# Side-chain choices in a minibinder against a DUF2513 protein

The starting design was a 77-residue helical minibinder against a DUF2513 domain-containing protein from Pseudomonadota. Its second helix lay across the target's strands and neighboring loops, while its first helix touched one of those loops. All structures and outcomes here were computed, and none was checked by experiment.

Target sequence: MKRNWDTIREILLKVEECTLPAEVVRLSQFPKERAAEISYHAALLIEAGLVKGQVSQTIGPEVKDFFAQRLTWEGHEFLDSIRSNVVWEKTKSTFLEKGIEMTFDLVQSGASQVAGAMLRGAFGG

Starting binder sequence: SKLLKEKKIKALEKAHNKVMAKAEKKFKKEYARIEKAGGPDVEDRMENLSVVYHMFAMKEEGNLNQKIYAVLEEEDQ

Binder residues Val51, His54, Met55 and Met58 gathered around the target's Phe67. On either side, binder Glu47 and Glu61 formed salt bridges with target Arg70 and Arg26, respectively.

## The middle of helix 2

M58Q was predicted to weaken binding severely. Binder Met58 had rested against target Ser56, Asp65, Phe66 and Phe67, and with glutamine there, no reliable placement of the binder emerged. A polar amide probably suited this partly aromatic surface poorly, so the starting design remained the running best.

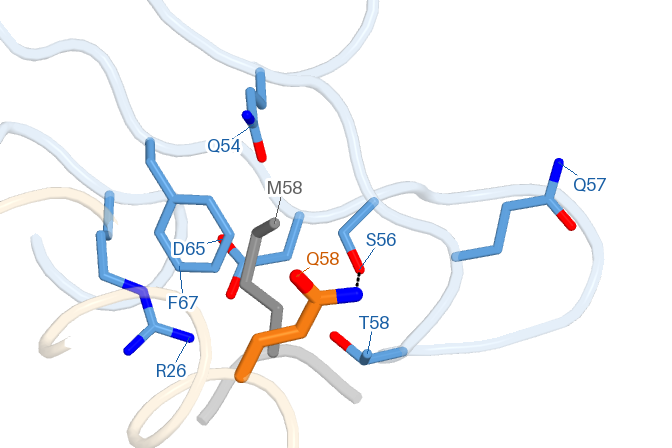
M58Q, with the old side chain in gray, the new one in orange and target residues, including Ser56, Asp65 and Phe67, in blue. Here and below, any dashes link polar atoms that lie close in one sampled model; the discussion ignores those that don't recur across predictions.

V51F was expected to enhance affinity and was carried forward. Both side chains touched target Phe67, but the larger ring may have covered it better. Elsewhere, binder Tyr31 reached target Pro21, binder Tyr69 reached target Glu62, and the hydrogen bond from binder Glu47 to target Gln69 became a backbone one.

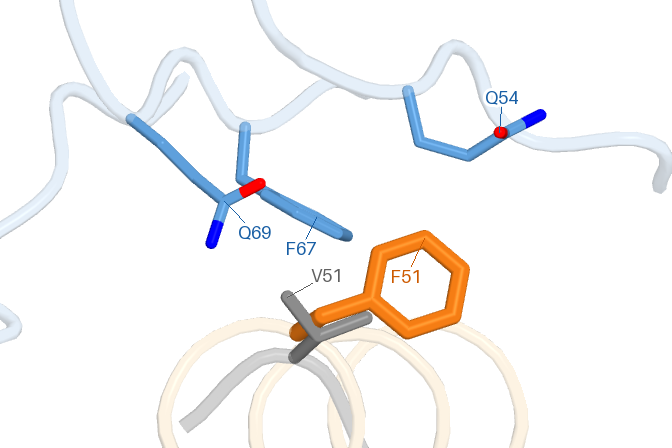
V51F beside target Gln54, Phe67 and Gln69.

With S50N, the prediction was a greatly destabilized complex. Binder Ser50 had sat against target Ala22 and hydrogen-bonded to its backbone, whereas the asparagine design could not be positioned with confidence. The gap beside this loop may have been too narrow for the longer side chain.

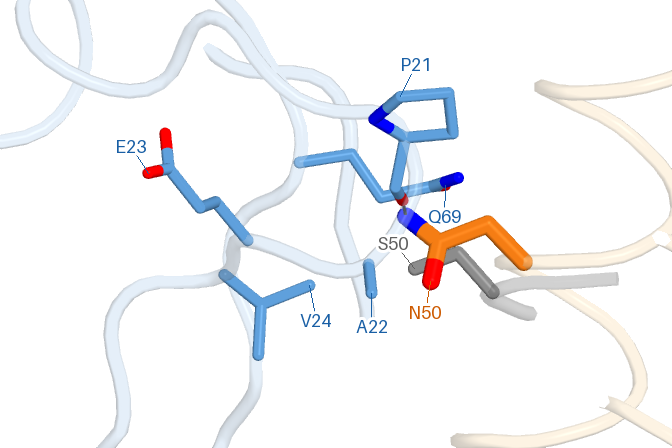
S50N near target Pro21, Ala22 and Val24.

F51T/E61D was predicted to be harmless but no improvement, and was not kept. Binder Thr51 traded packing against target Phe67 for a hydrogen bond to target Gln69, while Asp61 preserved the binder's salt bridge to target Arg26. The new polar contact may have offset the lost packing, or one edit may have masked the other.

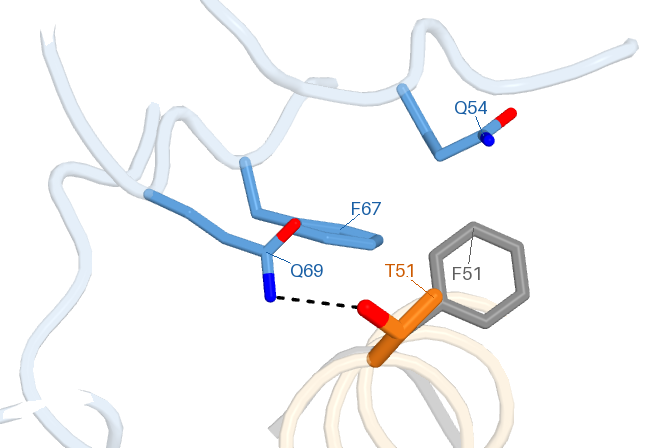
F51T with target Gln54, Phe67 and Gln69.

## Helix 2 along the target's Pro21 to Arg26 loop

A57K/E61D was predicted to strengthen binding and became the running best. Binder Asp61 still paired with target Arg26 and still lay near target Asp65. Binder Lys57 brought a positive charge close to that same arginine, which alanine had only grazed, so the local contacts did not explain the gain. Farther away, binder Phe51 reached target Lys52, and binder Ser50 moved its hydrogen bond to the backbone of target Pro21. Neither edit could be credited alone.

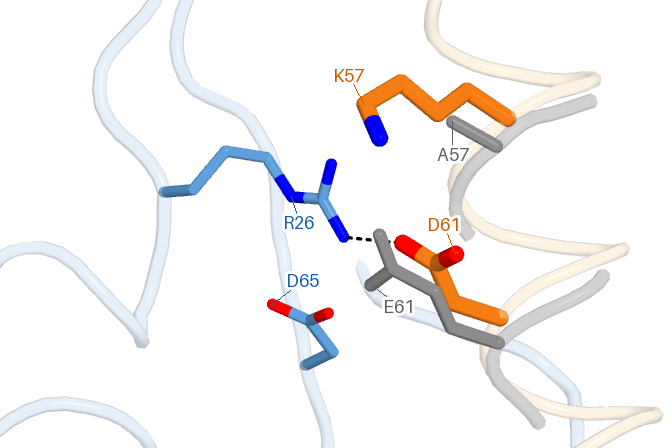
A57K/E61D near target Arg26 and Asp65.

H54E/Y69E was expected to reduce affinity sharply, and it left no dependable model of the complex. Binder His54 had hydrogen-bonded to the backbone of target Ala22 and packed against target Val24 and Phe67, while binder Tyr69 had touched target Pro61 and Glu62. Carboxylates plausibly fit badly in both places, one beside nonpolar residues and the other beside an acid.

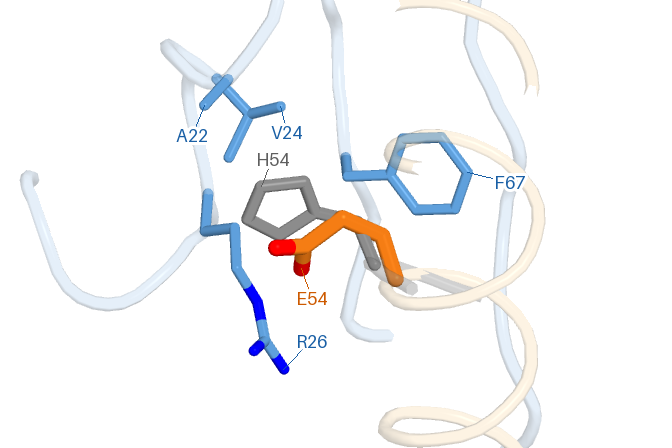
H54E among target Ala22, Val24, Arg26 and Phe67.

S50N/K57M was predicted to be very harmful. It replaced binder Ser50, which had bonded to the backbone of target Pro21, and removed the charge near target Arg26. The binder's placement again became uncertain. Since S50N had done that alone, asparagine was the likelier cause.

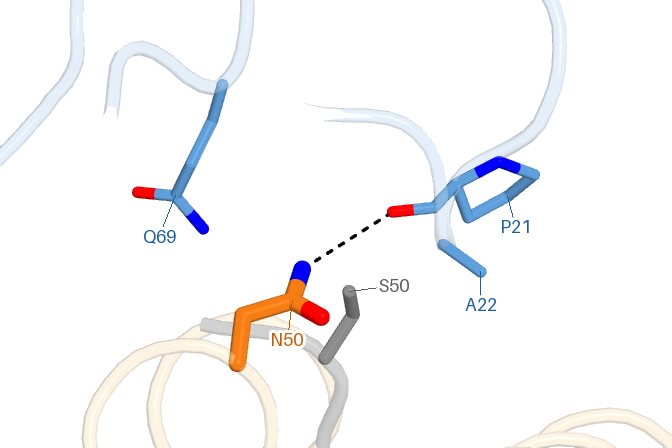
S50N beside target Pro21, Ala22 and Gln69.

## Packing around target Phe67 and Ala22

F51I was predicted to weaken binding. In the running best, the binder's ring spanned target Lys52, Gly53, Phe67 and Gln69, but isoleucine reached only Gln69. Binder Glu47 also lost its contacts with that glutamine. A shorter, branched side chain apparently could not cover the strands as broadly.

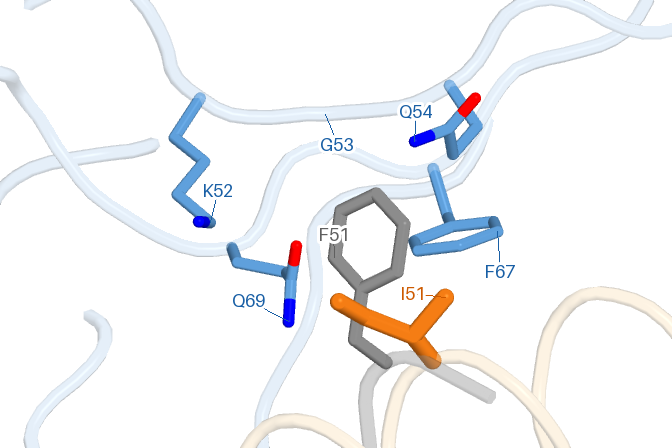
F51I facing target Lys52, Gly53, Phe67 and Gln69.

For M55L, the expected result was reduced affinity. Leucine kept methionine's contact with target Phe67, but binder Phe51 lost target Lys52 and binder Tyr69 lost target Pro61. Leucine is branched and less flexible, so it may have shifted how the helix sat.

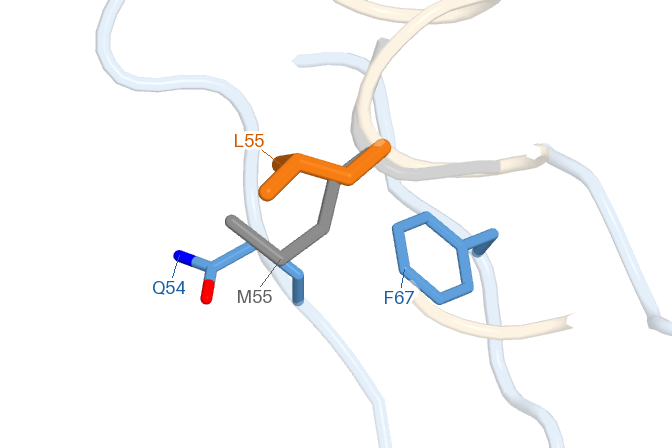
M55L next to target Gln54 and Phe67.

F27Q was predicted to destabilize the complex greatly. Binder Phe27 had leaned from helix 1 onto target Ala22, whereas glutamine made no lasting contact with the target. Binder Phe51 also slipped away from target Lys52 and Gly53, suggesting that the helix 1 ring helped seat the whole binder.

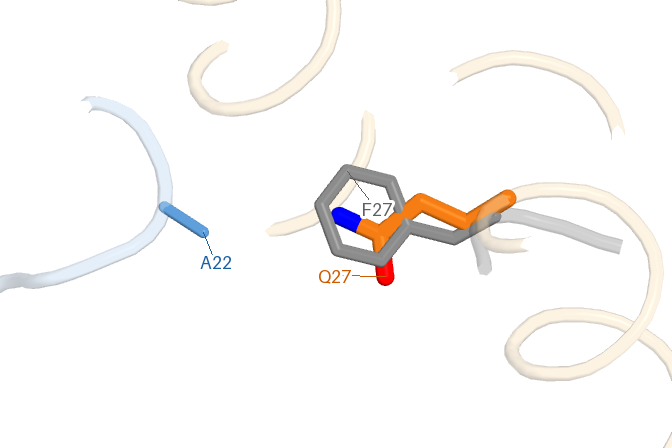
F27Q opposite target Ala22.

K57V/M58F was expected to reduce affinity by a wide margin. Binder Val57 scarcely reached target Arg26. Binder Phe58 retained most of methionine's partners, exchanging target Ser56 for Arg26, and binder Phe51 lost target Gly53. These modest changes did not explain so large a drop, which could have come from the rigid ring, from valine's low helix propensity, or from both.

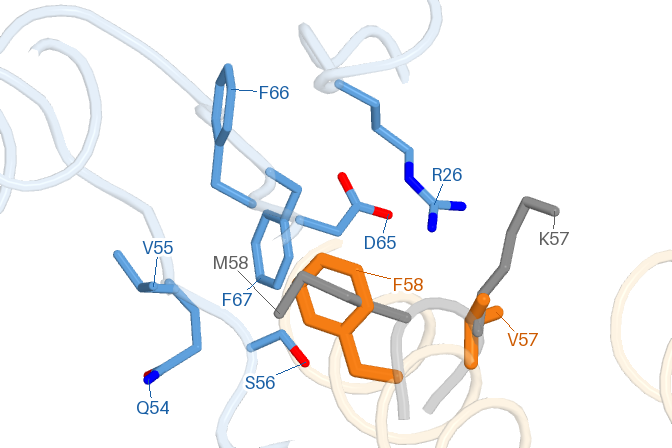
K57V/M58F with target Arg26, Ser56, Asp65 and Phe67.

## The patch at target Gln69 and the interface edges

E47Y was predicted to be helpful and joined the running best. Binder Glu47 had formed salt bridges with target Lys52 and Arg70. Tyrosine gave those up but kept the packing against target Gln69 and Arg70, retained the backbone hydrogen bond to Gln69, and added target Pro21. Rings often pack well against proline, which may have been worth more here than the charge pairs.

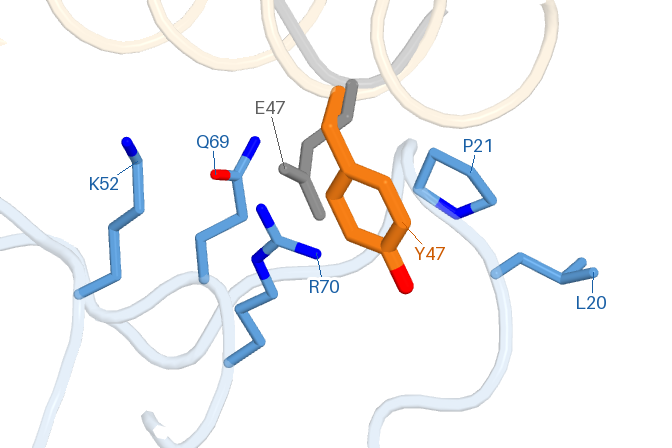
E47Y among target Pro21, Lys52, Gln69 and Arg70.

Y47P was predicted to weaken binding drastically. The backbone hydrogen bond to target Gln69 survived, but all packing at this position disappeared, and binder Tyr31 and Ser50 lost their contacts with target Pro21. Besides lacking tyrosine's reach, proline may have distorted helix 2.

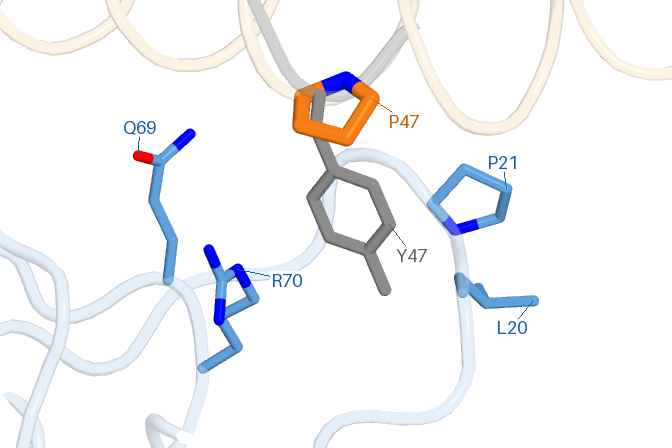
Y47P near target Pro21, Gln69 and Arg70.

The F27I/Q66D pair was predicted to be harmful. Neither new side chain held a stable contact with the target. Binder Phe27 had touched target Ala22, and binder Gln66, late in helix 2, had packed against target Thr58 and hydrogen-bonded to the backbone of target Ile59. Both replacements were perhaps too short, though their effects could not be separated.

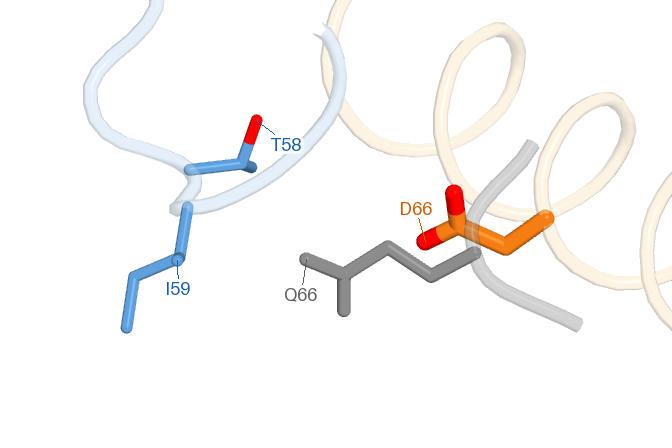
Q66D beside target Thr58 and Ile59.

Y47E/F51T was expected to reduce affinity steeply. Binder Glu47 regained a salt bridge with target Arg70 but did not reach target Pro21, and binder Thr51 offered a hydrogen bond to target Gln69 in place of broad packing. Glutamate had already fared worse than tyrosine at position 47, so that reversal probably accounted for part of the loss.

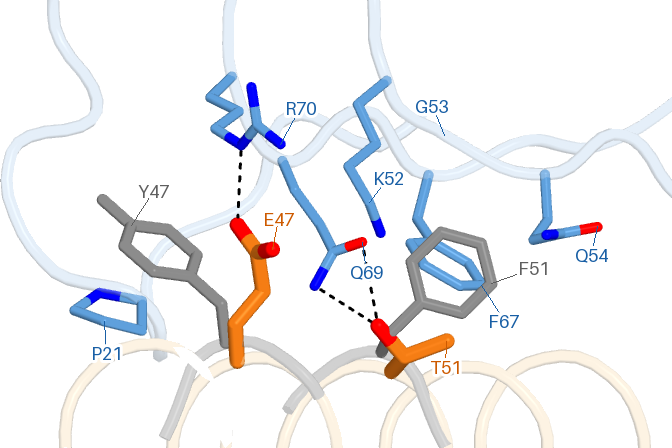
Y47E/F51T facing target Pro21, Phe67, Gln69 and Arg70.

Y31I/F51T was predicted to destabilize the complex. Binder Ile31 lost tyrosine's contacts with target Pro21 and Ala22, and binder Thr51 again exchanged packing for a bond to target Gln69. Lost aromatic coverage was a plausible cause, but threonine had been tolerated alongside E61D, so it could not simply be assigned the blame.

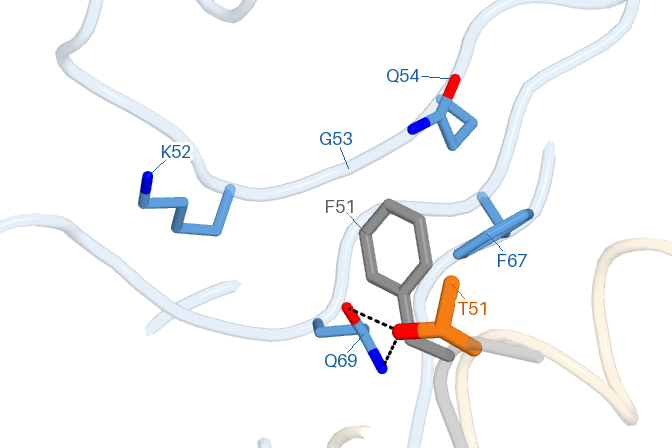
F51T against target Lys52, Gly53, Phe67 and Gln69.

## The whole interface

The best design overall carried E47Y/V51F/A57K/E61D. It was predicted to bind far more strongly than the start, with a confidently modelled interface.

Final binder sequence: SKLLKEKKIKALEKAHNKVMAKAEKKFKKEYARIEKAGGPDVEDRMYNLSFVYHMFKMKEDGNLNQKIYAVLEEEDQ

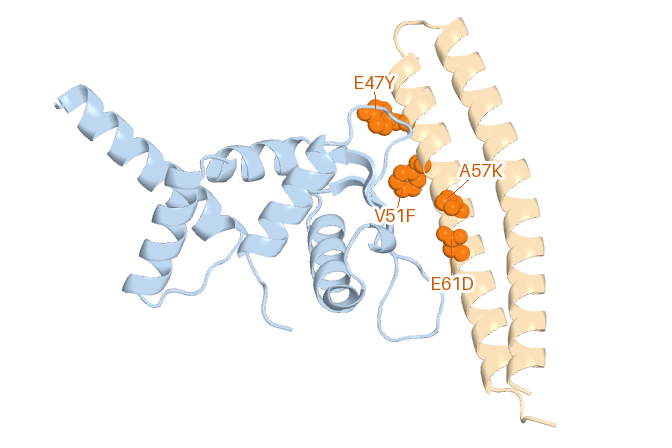
The final complex, with the target in pale blue, the binder in pale orange and the side chains that differ from the start as orange spheres.

The predictions favored a binder helix that surrounded target Phe67 with an aromatic ring at position 51, histidine at 54 and flexible methionines at 55 and 58. Around target Pro21 and Ala22, they favored a small serine at binder position 50 and rings at 27, 31 and 47. At the edges, the preferred binder placed Lys57 and Asp61 near target Arg26, and Gln66 against target Thr58 and Ile59. The evidence for binder positions 31, 54, 57, 61 and 66 came only from paired edits and was less certain.

The binder residues to avoid, by the same predictions, were glutamine at 27 or 58, proline at 47, asparagine at 50, isoleucine at 51 and leucine at 55. The last two suggested that being hydrophobic was not enough on this surface, and that a side chain also needed a shape that fit the target's strands.